The target was the FAD assembly factor SdhE from Betaproteobacteria.

Target sequence: MHADAPFRDTSVGDPSLEGLDGARALDERQHSRIRWRSRRGLLENDLFIQRFFQRHGEHLTVAHARGIYALMDLADNDLLDLLLERRDVPVTDHQDEARLVLALLRQS

Starting minibinder sequence: SFRFLKGLSPQARRIMERLLRRLKREYGSNFSPSDFERVYDEVVKEAIKEEGVSKAVLKELENVFEEMYVFSKEVKEYLRNQ

Predicted structure:
Amino acid sequence: MHADAPFRDTSVGDPSLEGLDGARALDERQHSRIRWRSRRGLLENDLFIQRFFQRHGEHLTVAHARGIYALMDLADNDLLDLLLERRDVPVTDHQDEARLVLALLRQS
Amino acid sequence: SFRFLKGLSPQARRIMERLLRRLKREYGSNFSPSDFERVYDEVVKEAIKEEGVSKAVLKELENVFEEMYVFSKEVKEYLRNQ
Repeated sequence: MHADAPFRDTSVGDPSLEGLDGARALDERQHSRIRWRSRRGLLENDLFIQRFFQRHGEHLTVAHARGIYALMDLADNDLLDLLLERRDVPVTDHQDEARLVLALLRQS
Repeated sequence: SFRFLKGLSPQARRIMERLLRRLKREYGSNFSPSDFERVYDEVVKEAIKEEGVSKAVLKELENVFEEMYVFSKEVKEYLRNQ
């Protein structure tokens, strides 16, 4: 079942993403919502996230958003371990989208 | 009245009203997303320090601010008419 507790349906974090093609560009409201929800409390994570949005924010797609929401469900230390390449993305319904975003986040 | 303030607890309403007043005073209706975020963070930090804010009220603030942030054009229009 795709809707397990840590990863819900295809509208993870933003219902307006439900059913959309992954290649579709985010609209203004979808972009604003995900930018707000990507804020963390651990400085190291926030630096990676800030660089990511600076580099890729104007070109985000629905697939990116689903990957971002999947990663933002992680606790701060788990996310940091992924960013520092200490482990790989867990097996989930959104693994491919999360891997896409993680690769972009890891770029310095 | 301003739709984002409807149904808020008294404390959440006061905090968001302080946010709106500070935005108007410092930026009028011409604030960037980063300015909006910073003023929110400042007002919430002040409230925590001055009076304390429960987890429930913090959640309330996060929910209402997210909507104001996403629909910031409506917030700008409101401030323009103040």

All structures and binding effects described here were predicted by computation, and none was measured.

## Round 1: position 71

F71Y had a strongly negative predicted effect, and the starting design remained the template, the best design so far on which each change was made. Binder Phe71, in the loop after helix 3, had rested against target Arg29. With tyrosine there, the binder could not be placed reliably on the target. Tyrosine adds only a hydroxyl to the ring, so the extra length or polarity may have been unwelcome, but the contacts did not explain so large a penalty.

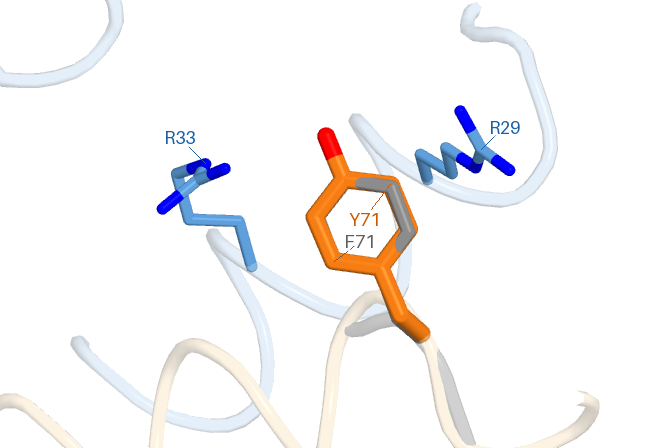
F71Y is laid onto the template's pose near target Arg29 and Arg33, with the old side chain in gray, the new one in orange and the target's residues in blue. In every panel, a dashed line is a polar contact in that particular model; some don't hold up in repeat predictions, and the text doesn't count them.

## Round 2: position 65

The predicted effect of F65I, in binder helix 3, was negative, and the change was dropped. Phe65 had been one of several binder side chains gathered around the indole ring of target Trp36. Isoleucine kept the position hydrophobic but replaced a flat ring with a branched aliphatic group. That shape may have fitted these surroundings less well, although the variant gave no dependable model of the complex in which to check.

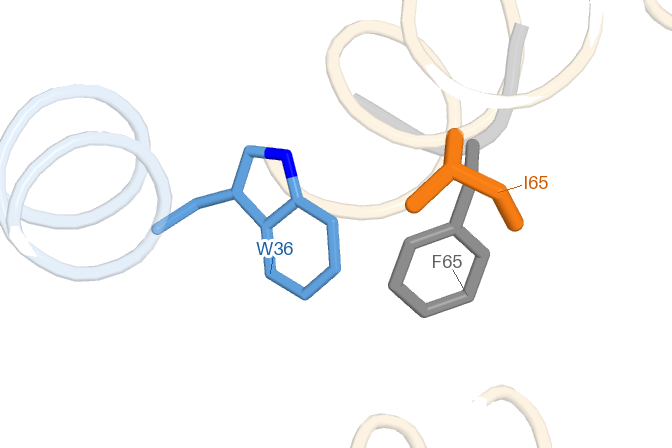
F65I is shown beside target Trp36, with the variant laid onto the template's pose.

## Round 3: position 40

For Y40G, in binder helix 2, the prediction was negative by a wide margin, so Tyr40 stayed. Its ring had lain against target Trp36, and without it no convincing bound arrangement emerged. Glycine offers no side chain to cover an indole and also tends to loosen a helix. Either the lost aromatic packing or a less stable helix 2 could have accounted for the result.

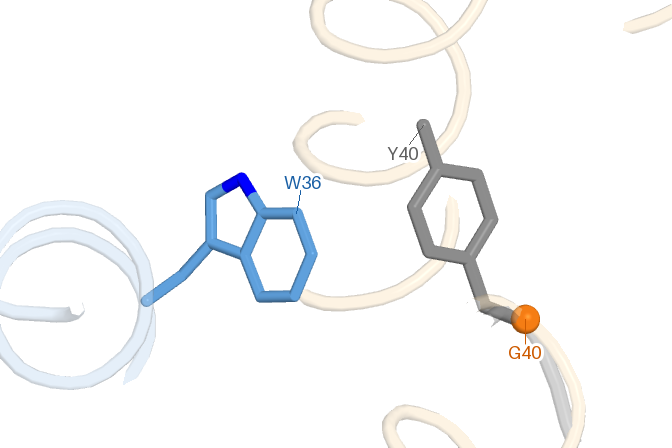
Y40G is overlaid on the template's pose next to target Trp36.

## Round 4: position 62

E62N had a positive predicted effect, and the variant became the template. Binder Glu62, in helix 3, had only grazed target Trp36, and Asn62 did the same, so the contacts offered no clear reason for the gain. The change shortened the side chain and removed its charge. One possible reading was that a compact, neutral amide was easier to accommodate beside the indole than a carboxylate, which prefers to stay surrounded by water.

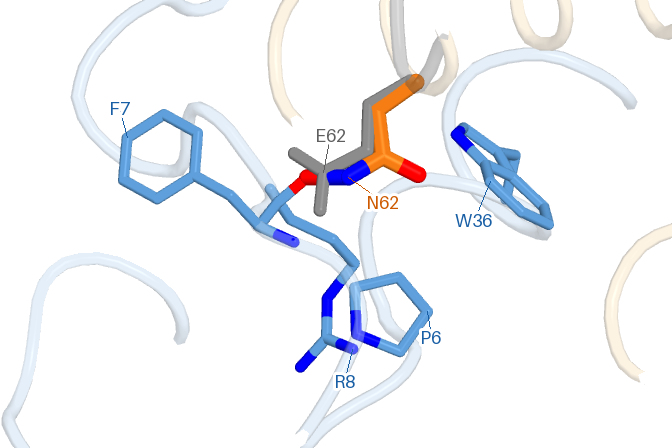
E62N is shown with target Pro6, Phe7, Arg8 and Trp36, with the old binder laid onto the new pose.

## Round 5: position 37

E37G, made on the Asn62 template, was strongly negative in the prediction and was not kept. Binder Glu37, in helix 2, had leaned on target Trp36 while its carboxylate formed a salt bridge with target Arg39. Glutamate suits such a site because it carries its charge at the end of a short nonpolar stalk. Glycine could supply neither feature and may also have weakened the helix, which could explain why the binder's placement became uncertain.

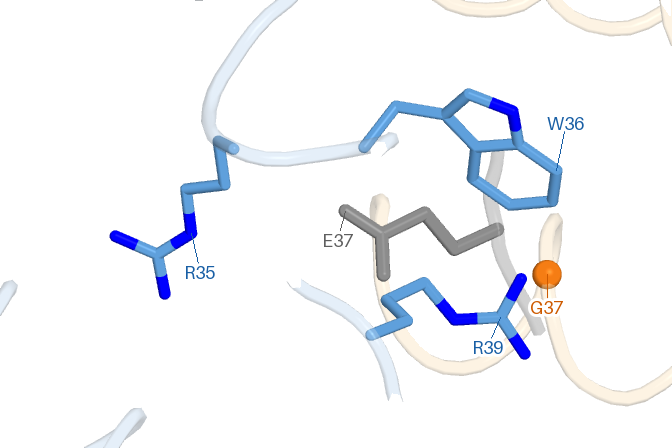
The close-up shows E37G with target Arg35, Trp36 and Arg39.

## Round 6: position 70

A large negative predicted effect followed V70Q, and the template kept its valine. Binder Val70, at the end of helix 3, had nestled against target Arg29 and Arg33. Arginines are charged at their tips, but their hydrocarbon stems can make a good seat for a small hydrophobic group. The longer, polar glutamine probably suited that seat poorly, though the modelled complex was too uncertain to show its contacts.

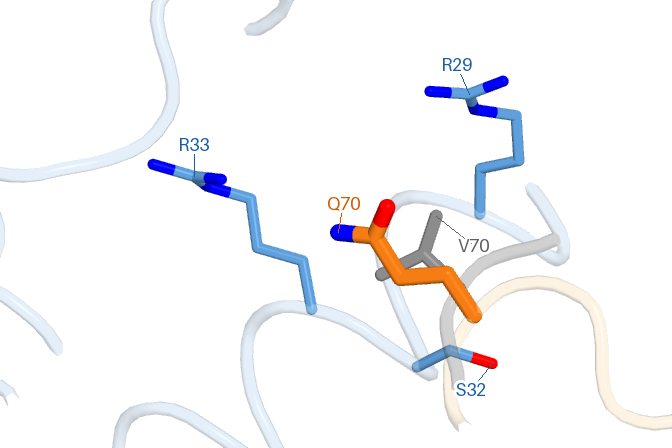
V70Q appears alongside target Arg29, Ser32 and Arg33.

## Round 7: position 65

The predicted effect of F65V was positive, and the template now carried E62N/F65V. Binder Val65 still touched target Trp36, as phenylalanine had, but the binder shifted on the target and its Phe36 also came to lie against that tryptophan. The smaller side chain appeared to leave room for a different arrangement around the indole.

Isoleucine, only one carbon larger than valine, had been unfavorable in round 2. It may have given up the phenyl ring without freeing enough space. However, it had been tried with Glu62 still present, so the two rounds did not isolate side-chain size.

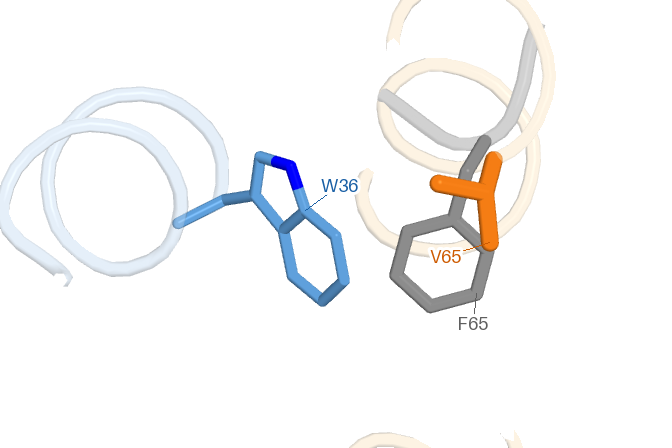
F65V is drawn next to target Trp36.

## Round 8: position 66

E66N gave a strongly negative prediction and was set aside. Binder Glu66, in helix 3, had formed salt bridges with target Arg33 and Arg37 while lying against target Trp36 and Arg37. It thus linked the aromatic and basic parts of the site. The asparagine variant had no trustworthy bound position, plausibly because a shorter, neutral side chain could not hold those arginines. The same substitution had helped at position 62, where the glutamate had no salt bridge with the target to lose.

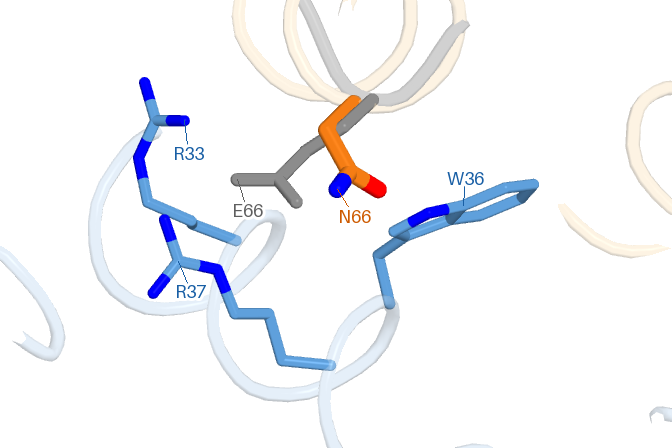
E66N is laid onto the template's pose among target Arg33, Trp36 and Arg37.

## Round 9: position 66

With E66D the predicted effect was again large and negative, leaving Glu66 in the template. Aspartate preserved the charge that had paired with target Arg33 and Arg37, yet the binder found no well-defined position on the target. Charge alone therefore seemed insufficient. The additional methylene of glutamate probably mattered both for reaching the arginines and for contact with target Trp36.

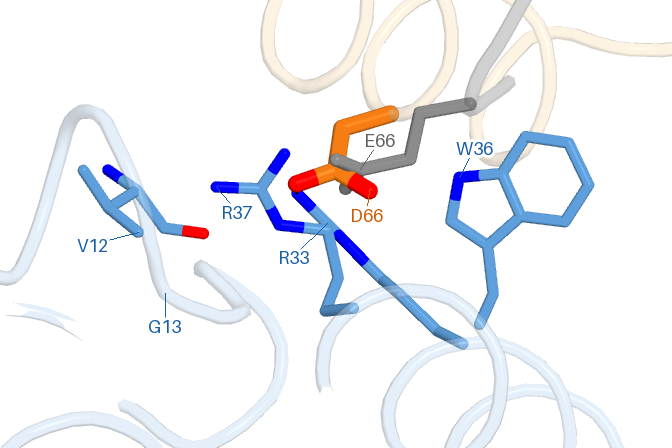
The view of E66D includes target Val12, Gly13, Arg33, Trp36 and Arg37.

## Round 10: position 62

N62H was sharply negative in its predicted effect, so Asn62 was retained. The binder's asparagine had made only glancing contact with target Arg8 and Trp36, whereas histidine packed against Trp36 more fully. At the same time the binder moved, and its Lys73, in helix 4, lost the salt bridge with target Glu28. The bulkier ring may have gained its local contact by pushing the binder out of a better overall alignment.

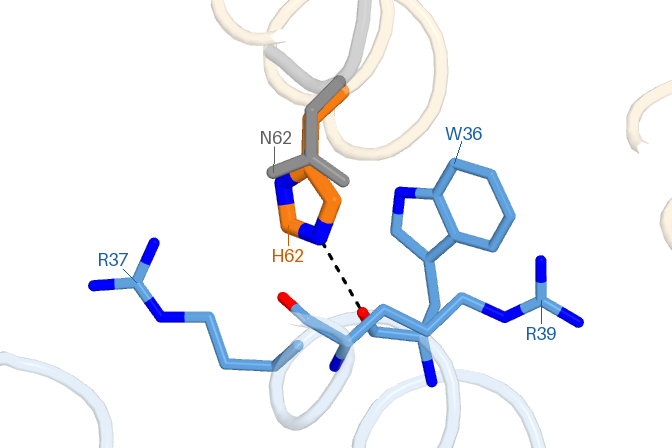
N62H is shown with target Trp36, Arg37 and Arg39, with the old binder superimposed on the new pose.

## Round 11: position 37

The prediction for E37D was strongly negative, and the template did not change. In this template, binder Glu37 had been modelled against target Trp36, without the salt bridge to target Arg39 seen earlier. Aspartate kept the charge on a shorter stalk, and the resulting complex could not be modelled with confidence. Together with the glycine result, this suggested that the position needed the length of glutamate, its greater tendency to form a helix, or both.

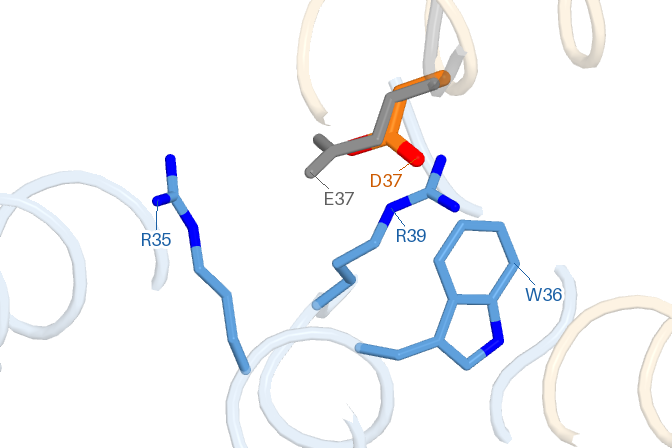
E37D is placed on the template's pose near target Arg35, Trp36 and Arg39.

## Round 12: position 65

V65G produced a positive predicted effect and was carried forward with Asn62 as the new template. Binder Val65 had packed against target Trp36, while Gly65 hardly reached it. The binder shifted again, so that its Asn62 formed a hydrogen bond to target Trp36 and its Glu66 added packing against target Arg33. Binder Glu37, meanwhile, gave up its contact with the tryptophan.

Glycine usually costs a helix some stability, so the gain suggested that space at position 65 was worth more than a direct contact. As with valine, a smaller residue seemed to let other binder side chains engage the target more closely.

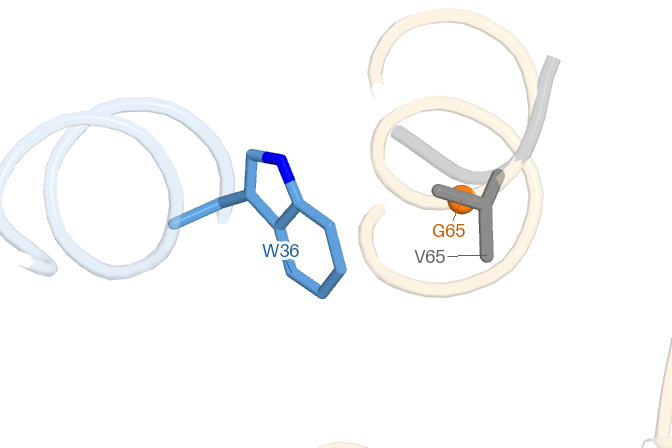
The close-up shows V65G beside target Trp36.

## Round 13: position 38

R38K was essentially neutral in the prediction, and the template kept Arg38. Neither arginine nor lysine at this position in binder helix 2 made a lasting contact with the target, even though the neighboring Glu37 belonged to the interface. Consecutive residues in a helix point in different directions. Exchanging one long, positively charged side chain for another here presumably left the binding face undisturbed.

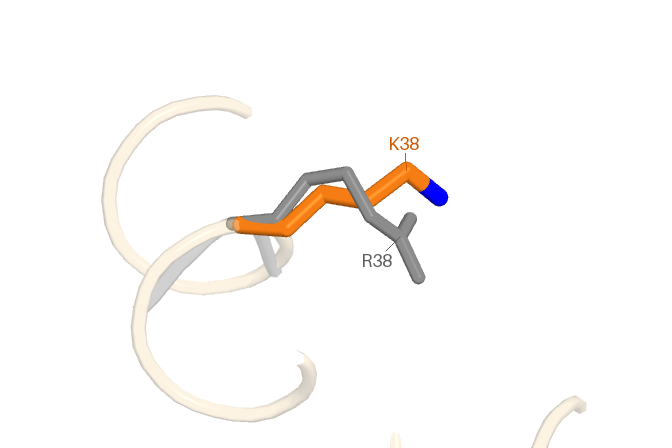
R38K is shown with no target residue near enough to be drawn.

## Round 14: position 66

E66Y had a large negative predicted effect and was discarded. By this stage, binder Glu66 lay against target Arg33, Trp36 and Arg37 and was paired by charge with both arginines. Tyrosine can stack with arginine or tryptophan, but it is bulky and uncharged, and the variant yielded no reliable binding geometry. After asparagine, aspartate and tyrosine, the likeliest interpretation was that this site required the charge and the reach of glutamate together.

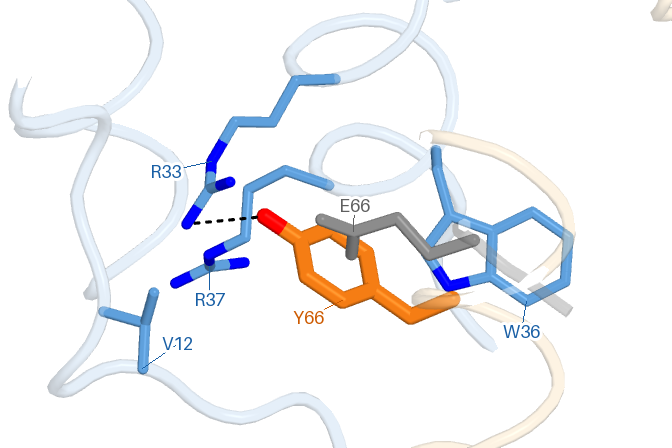
E66Y is drawn with target Val12, Arg33, Trp36 and Arg37.

## Round 15: position 18

The predicted effect of R18K was negligible, so the change was not adopted. Binder Arg18 sat in helix 1 and had no consistent contact with the target, and Lys18 had none either. The swap preserved the charge on a helix outside the modelled interface, which probably explained why it mattered so little.

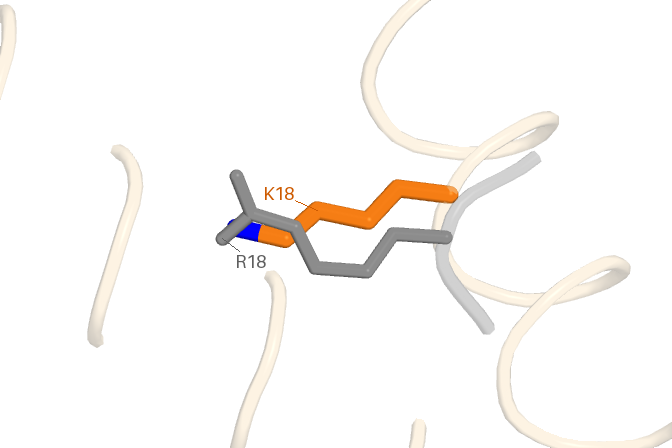
The close-up shows R18K, with no target residue within drawing range.

## Round 16: position 70

V70Q, now made on the template carrying Asn62 and Gly65, was once more strongly negative in the prediction, and Val70 stayed. The binder's valine had fitted against target Arg29, Ser32 and Arg33. Glutamine exchanged that packing for a backbone hydrogen bond with Arg29, and the binder was displaced.

Losses spread along the interface. Binder Glu66 no longer packed against target Arg33, binder Glu67 lost its salbridge to the same arginine, and binder Lys73 lost its pairing with target Glu28. The new hydrogen bond apparently could not make up for them. In keeping with round 6, a compact hydrophobic residue here seemed to help keep the nearby charged pairs aligned.

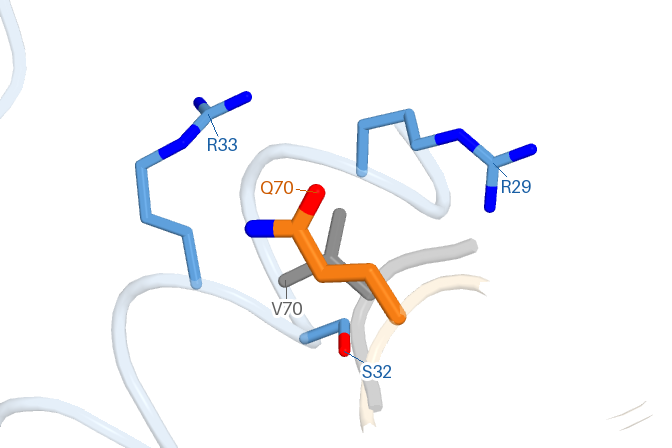
V70Q is shown against target Arg29, Ser32 and Arg33.

## The best design

The highest-ranked design was the variant from round 12, which differed from the start by E62N/F65G. Relative to the starting design, the combined predicted effect was strongly positive, and the interface was modelled with confidence.

Final sequence: SFRFLKGLSPQARRIMERLLRRLKREYGSNFSPSDFERVYDEVVKEAIKEEGVSKAVLKELNNVGEEMYVFSKEVKEYLRNQ

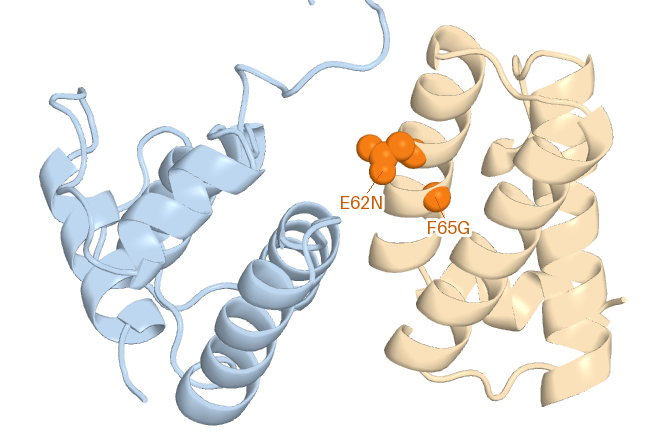
The whole final complex is shown with the target in pale blue, the binder in pale orange and the changed residues of E62N/F65G as orange spheres.

## What the predictions favored against SdhE

The predictions favored a binder that surrounded target Trp36 and met the nearby arginines with acidic side chains. In the final model, binder Phe36, Tyr40 and Tyr69 supplied aromatic packing around the tryptophan, with Tyr69 also reaching target Ser32 and Arg35. Binder Glu66 bridged target Arg33 and Arg37, binder Glu67 paired with Arg33, and binder Glu37 and Asp41 paired with target Arg39. Glutamate was preferred to every alternative tried at positions 37 and 66, including aspartate.

Along the target helix, the models favored the binder's compact, hydrophobic Val70 against Arg29, Ser32 and Arg33, and its Phe71 against Arg29. Binder Lys73 paired with target Glu28, and binder Lys59 lay against target Phe7. Binder positions 36, 41, 59, 67, 69 and 73 were never varied, so their roles rested on modelled contacts alone.

Close to target Trp36, the best predictions came with a small neutral amide at binder position 62 and glycine at 65, the latter tried only alongside Asn62. The changes to avoid were shortening or neutralizing Glu37 and Glu66, removing the Tyr40 ring, and introducing histidine at 62, isoleucine at 65, glutamine at 70 or tyrosine at 71.